A nanobody against the helical face of KhpA

The only histidine in the target, the bacterial RNA-binding protein KhpA, sat beside a largely hydrophobic helical surface fringed with lysines. The binding effects described here came from predictions on computed structures, and nothing was measured.

Target sequence: MKEFIEFIAKHLVDNPDTVQLEESTPDEKTIELTLKVGAEDVGKVIGKQGKTAQAMRTLLTAIAAKEGKRAILKILD

Starting nanobody: EVQLVESGGGLVQPGGSLRLSCAASGFSSRNNVMGWFRQAPGQEREFVALIFWGVGYTDYSDSARGRFTISRDNAKNTVYLQMNSLKPEDTGVYFCAAFVITRRRGPSLNLYWGQGTQVTVSS

The predicted pose of the binder on its target:
């Protein structure tokens, strides 16, 4: 799960080595991914009008539904 | 321009089989995710299957697992969904989806949808 979001983020940013993705399970029905990138790359993972972030959230939601879980993607700016 | 063209839908009896195709154009086959979603009348579009380019990973919804198989022909840039043991509950419009990384005007991840193909499972 987090591998796919990490893979995508590293291909969107100028500085892939600064990409950090943390997975947590705040409860049994929720998976939370926190994505941190270099400050200059935050706009690249959010995208114009948030479209890139929305696409990543759609993908994450689809994958998490297999496990009967909801998914939250946080992008730290 | 990205285009996704679905085909292979139709009317089939319970227990039957269909193979859906999604011909993709306008993007590189590398580093993309493609898949199938479906929508029954009055329902939200739901996940069916995904195939991840580059890592060779596939994923299925619980309802599709064991009955449906997603595959890809890289030479034709086409994604398939083989649907076996079809049930009336599988009835709906099946949409091809592509999550495409583009770099032409700066990097972005874009979600594209096909027009959909109708699958009807009825006696």

Numbering runs sequentially along each chain, without an antibody scheme. At the start, the nanobody's CDR3 lay across that histidine, target H11, and reached target T52, A55 and L59. CDR2 met target F4, I63 and K66, while framework residues F37 and F47 covered target A62. Each mutant was made from, and compared with, the best design so far, the incumbent.

Mutant 1. V33M changed a CDR1 valine that rested on target L59, and D59I changed a CDR2 aspartate that formed a salt bridge with target K66. Predicted affinity was about the same, and neither substitution was kept. M33 added target I8, while I59 lay against target F4, I63 and K66. The extra hydrophobic contact may have just offset the lost charge pair.

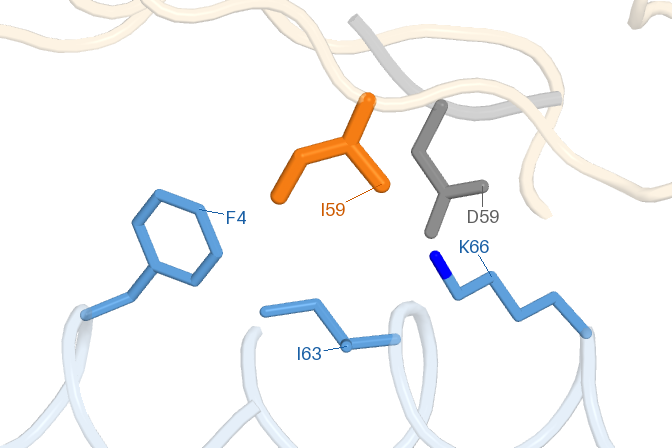
D59I beside target F4, I63 and K66, with the old side chain gray, the new one orange and target residues blue. In every panel, a dashed line is a polar contact in that particular model; a bond that most other predictions lack is treated as absent in the text.

Mutant 2. F99N, I101Y and R103N all fell in CDR3, where F99 had covered target T58 and L59, I101 had met target I8 and H11, and R103 had hydrogen-bonded to the H11 backbone. The mutant was predicted to bind worse and was dropped. It could not be placed reliably on the target, so its contacts were unknown. Losing the ring over L59 was one plausible cost among several.

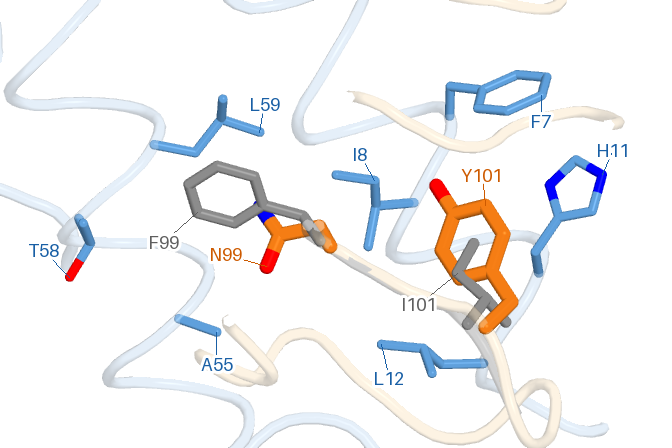
I101Y and F99N, overlaid on the incumbent's pose, near target I8, H11, T58 and L59.

Mutant 3. R30S in CDR1 and W53V in CDR2 replaced large residues that had no consistent contact with the target. Predicted binding was essentially unchanged, and the starting design remained the incumbent. The smaller side chains did not engage the target either, which probably explained the indifference.

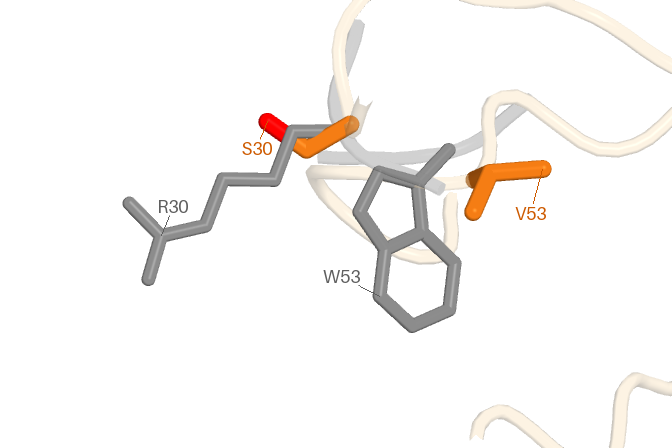
R30S and W53V, with no target residue near enough to draw.

Mutant 4. L109W replaced a CDR3 leucine that nestled among target I8, A55 and M56 while its backbone hydrogen-bonded to target T52. Predicted affinity was lower, so leucine stayed. No dependable model of the complex emerged, but an indole was probably too bulky for that space between helices.

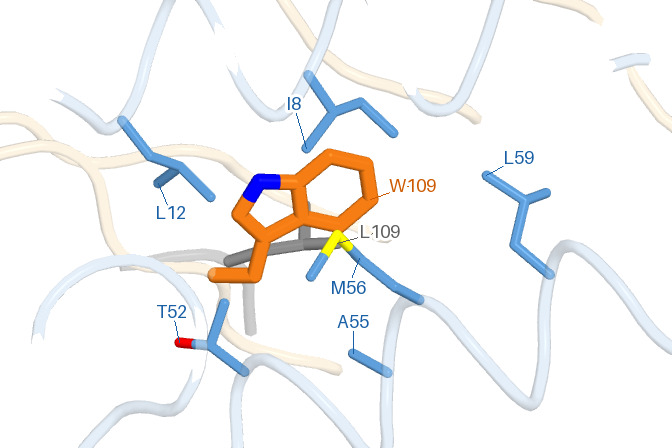
L109W, overlaid on the incumbent's pose, among target I8, T52, A55 and M56.

Mutant 5. L109Y put tyrosine in place of the same leucine, against target I8, A55 and M56. It too was predicted to bind worse and was discarded. Its placement was uncertain, though the two results together suggested that the site preferred a compact aliphatic group to a broad ring.

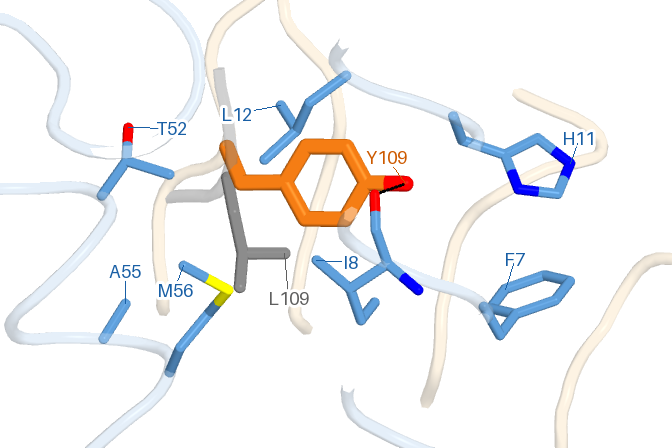
L109Y with target I8, L12, T52, A55 and M56.

Mutant 6. R103Q exchanged the CDR3 arginine that hydrogen-bonded to the backbone of target H11. This substitution alone lowered predicted affinity, and arginine was retained. The new contacts could not be assigned. Glutamine also donates hydrogen bonds, so it may have lacked the necessary reach or charge.

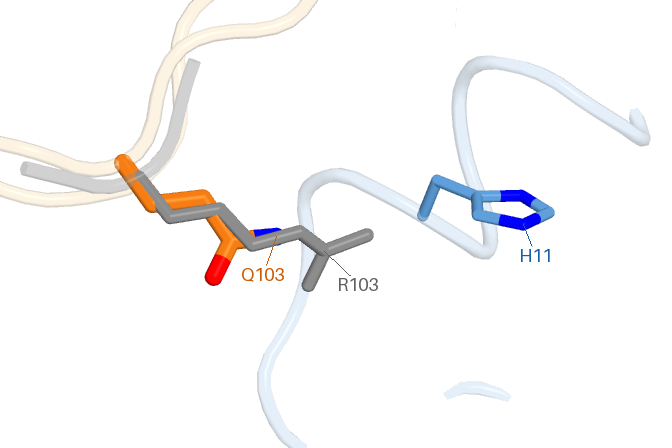
R103Q next to target H11.

Mutant 7. F99Y added a hydroxyl to the CDR3 ring lying on target T58 and L59. The mutant was predicted to bind worse and was not kept. Without a trustworthy complex the cause stayed open, but burying a hydroxyl with no partner would have been costly.

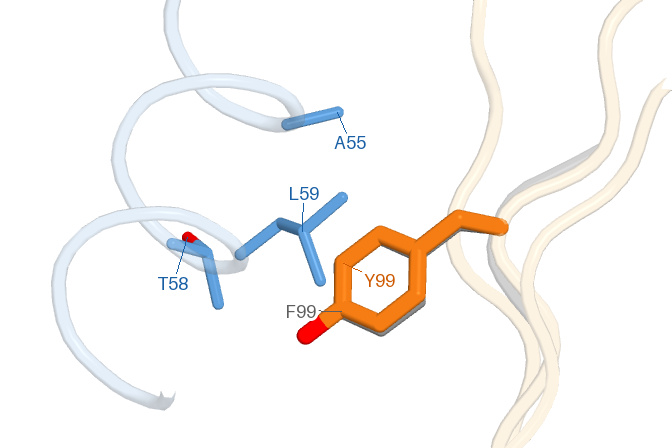
F99Y beside target A55, T58 and L59.

Mutant 8. Y57D removed a CDR2 ring from target F4, and L109Y again replaced the leucine at target I8, A55 and M56. Predicted affinity fell below the incumbent's, and the pair was rejected. The binding geometry was unresolved. Because L109Y had already been unfavorable alone, little could be concluded about Y57D.

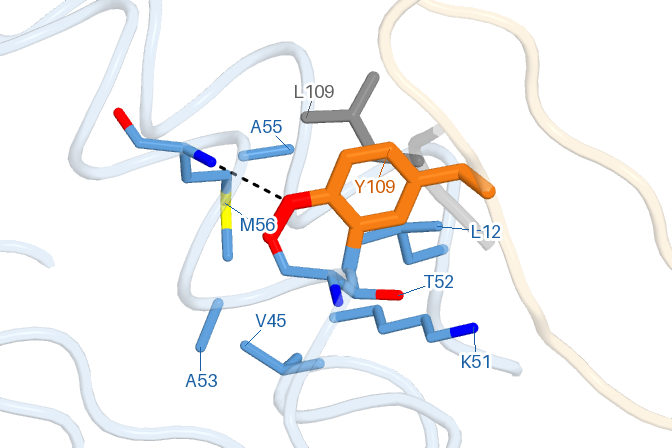
L109Y with target L12, K51, T52, A55 and M56.

Mutant 9. F99T, I101H, R103S and L109H rewrote the CDR3 residues that had touched target T58 and L59, I8 and H11, the H11 backbone, and the hollow around M56, respectively. This mutant was predicted to bind worse, leaving the incumbent in place. It had no well-defined orientation on the target. The more polar loop probably suited the hydrophobic surface poorly, although no single substitution could be blamed.

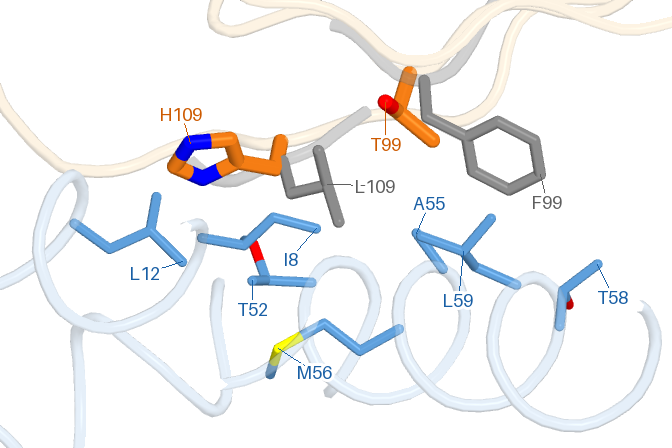
L109H and F99T, overlaid on the incumbent's pose, near target I8, A55, M56, T58 and L59.

Mutant 10. N32A changed a CDR1 residue with no persistent target contact, and F99W enlarged the ring on target T58 and L59. The pair was predicted to bind better and became the incumbent. W99 kept those contacts, spread onto target A55 and hydrogen-bonded to its backbone, while A32 stayed off the target. Elsewhere, binder W53 gained target F7 and I8, and binder L111 gained A55; binder I101 and P107 lost target I8 and K44, respectively. Tryptophan was the likelier contributor, perhaps because it positioned a donor where tyrosine could not, but it was never tested without N32A.

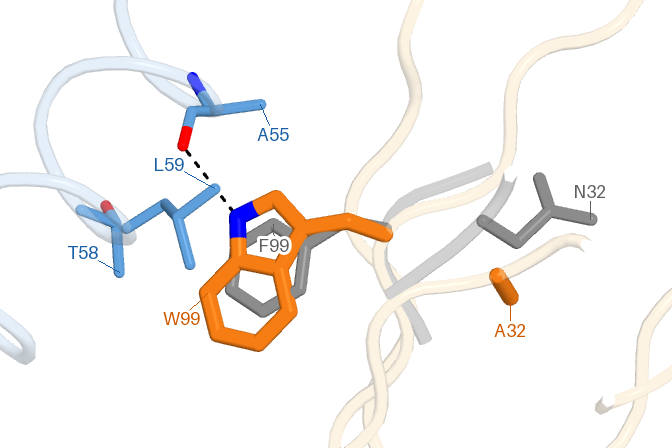
F99W and N32A with target A55, T58 and L59.

Mutant 11. I101T and S108N altered CDR3, where I101 now rested on target H11 and S108 only grazed target L12 and T52. Predicted affinity was far lower, and both were discarded. The model was too uncertain to show new contacts. Threonine may have offered too little hydrophobic surface, or asparagine may have disturbed the loop beside binder L109.

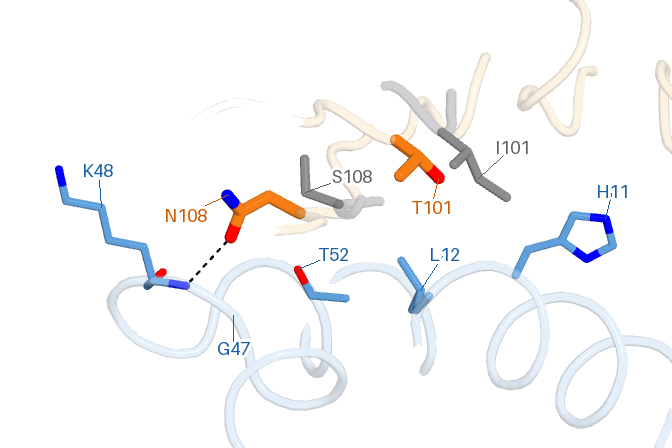
S108N and I101T near target H11, L12 and T52.

Mutant 12. F52I shrank a CDR2 residue that had leaned on target F4, L59 and I63. Predicted affinity was higher, and the substitution was carried forward. I52 met target F4 and F7, and binder V33 gained target F4, F7 and I8. Binder W53 left F7 and I8, and binder D59 lost its close packing against target K66. The smaller side chain probably let the target's first helix settle closer to V33.

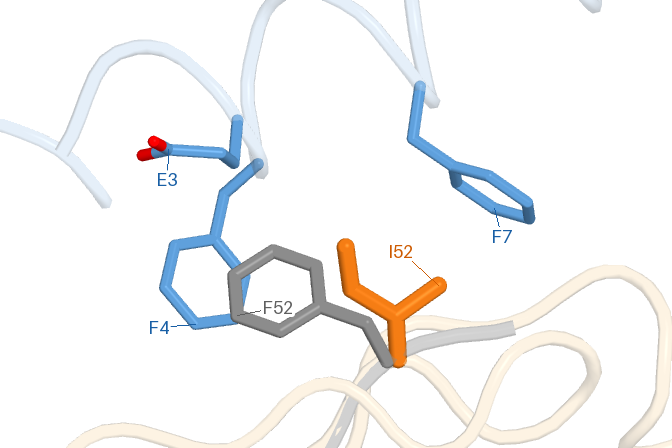
F52I with target E3, F4 and F7, the earlier binder overlaid on the new pose.

Mutant 13. R30S in CDR1 came with W53V, G54S and V55T in CDR2. R30 had brushed target F7, V55 had pressed against it, and W53 and G54 had no lasting contact. The mutant was predicted to bind better, and all four substitutions were kept. S30 skimmed target F7 and H11, S54 skimmed F7, and V53 and T55 held no regular contact, none of which explained the gain. R30S and W53V had been neutral in mutant 3, hinting at the other two, but the background had since changed.

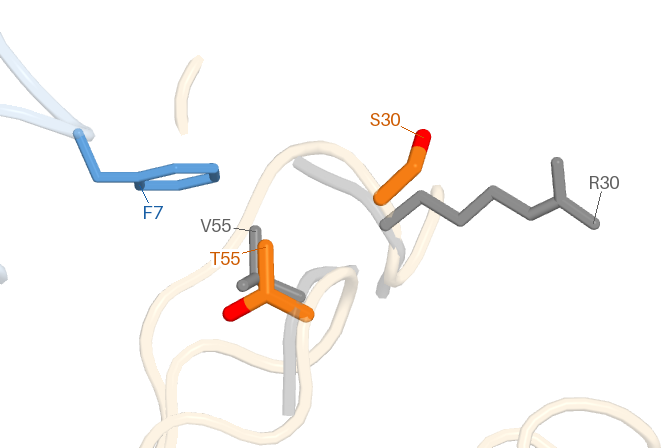
R30S and V55T around target F7.

Mutant 14. I52P, W99D, I101V and T102R spanned CDR2 and CDR3. I52 had touched target F4 and F7; W99, target A55, T58 and L59; and I101, by now, target F7, I8, H11 and L12. T102 had no regular partner. Predicted affinity dropped sharply, and the incumbent stood. No credible complex was obtained. Trading the indole for a carboxylate beside L59 looked especially costly, though proline could also have distorted CDR2.

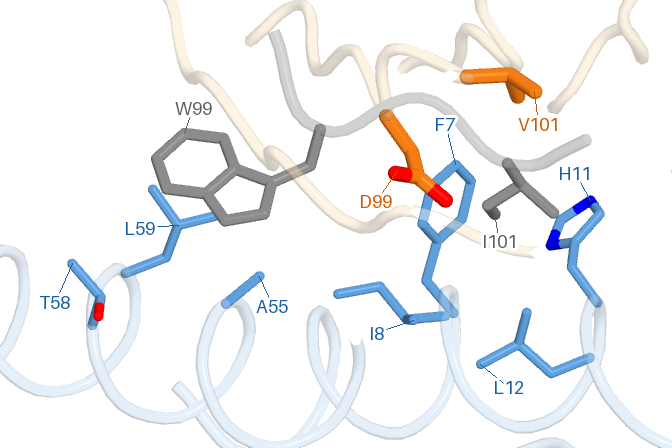
W99D and I101V with target F7, I8, H11, A55, T58 and L59.

Mutant 15. S30N and S108T changed serines lightly touching target F7 and H11, and target L12 and T52, respectively, while L109F replaced the leucine among target I8, T52, A55 and M56. The mutant was predicted to bind far worse and was dropped. N30 and T108 remained marginal. F109 kept the leucine's neighbors and added target L12, but its backbone hydrogen bond to T52 vanished, and binder W99 lost target T58. The ring may have wedged CDR3 out of position, consistent with mutants 4 and 5, although L109F was not isolated.

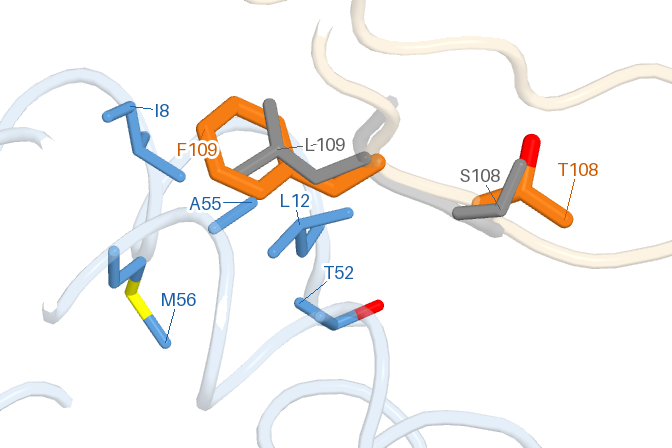
L109F and S108T among target I8, L12, T52, A55 and M56.

Mutant 16. S29F in CDR1, with T102Q and N110D in CDR3, replaced residues that had no stable contact with the target. Predicted affinity was higher, and this mutant became the incumbent. The new residues had no stable contacts either, so the interface offered no direct explanation. Altered loop shape was conceivable, as was longer-range attraction between D110 and target K51.

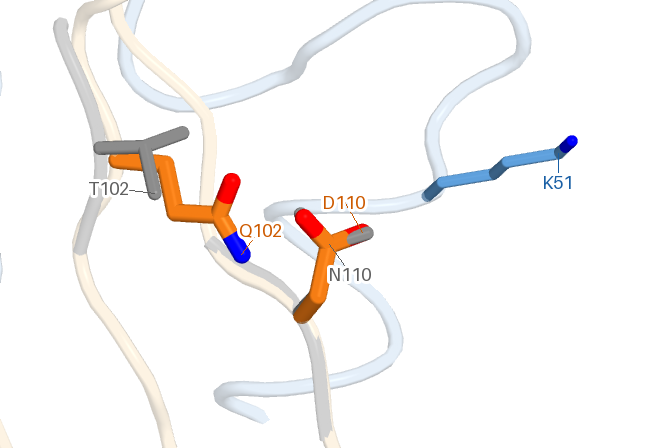
N110D and T102Q with target K51.

Mutant 16 was the best design overall, with a confidently modelled interface, and was predicted to bind far better than the start. It carried S29F, R30S, N32A, F52I, W53V, G54S, V55T, F99W, T102Q and N110D.

Final nanobody: EVQLVESGGGLVQPGGSLRLSCAASGFSFSNAVMGWFRQAPGQEREFVALIIVSTGYTDYSDSARGRFTISRDNAKNTVYLQMNSLKPEDTGVYFCAAWVIQRRRGPSLDLYWGQGTQVTVSS

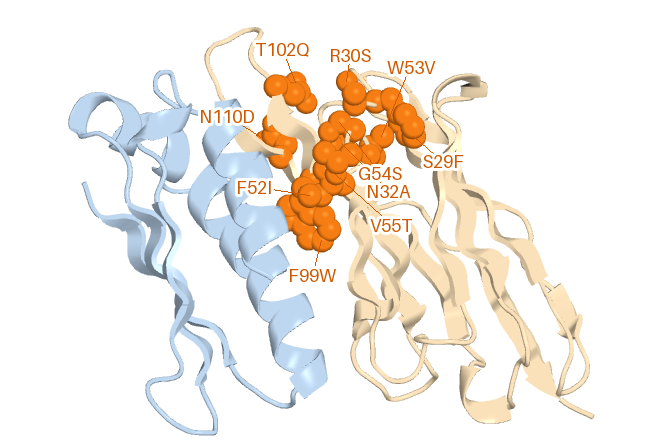
The final complex, with the target pale blue, the binder pale orange and side chains differing from the start as orange spheres.

The predictions favored a closely fitted hydrophobic CDR3 secured by hydrogen bonds. That meant tryptophan at binder position 99, covering target A55, T58 and L59 and bonding to the A55 backbone; isoleucine at 101, on target F7, I8 and H11; arginine at 103, reaching the H11 backbone; and leucine at 109, among target I8, A55 and M56, with its backbone bonded to target T52.

Beside that loop, they favored modest aliphatic side chains, binder V33 and I52, against target F4 and F7. In the final model, binder L50 covered target F4, L59 and I63, and binder F37 and F47 covered target A62, though these three were never varied. Binder Y57 hydrogen-bonded to target E3, and binder D59 paired with target K66, a salt bridge that had appeared exchangeable for hydrophobic contact.

The predictions argued against aromatic rings at binder position 109, tyrosine at 99, glutamine at 103, and combinations that put small polar or charged residues at 99 or 101. Fit seemed to matter more than bulk: predicted gains came with a larger side chain at 99 and a smaller one at 52.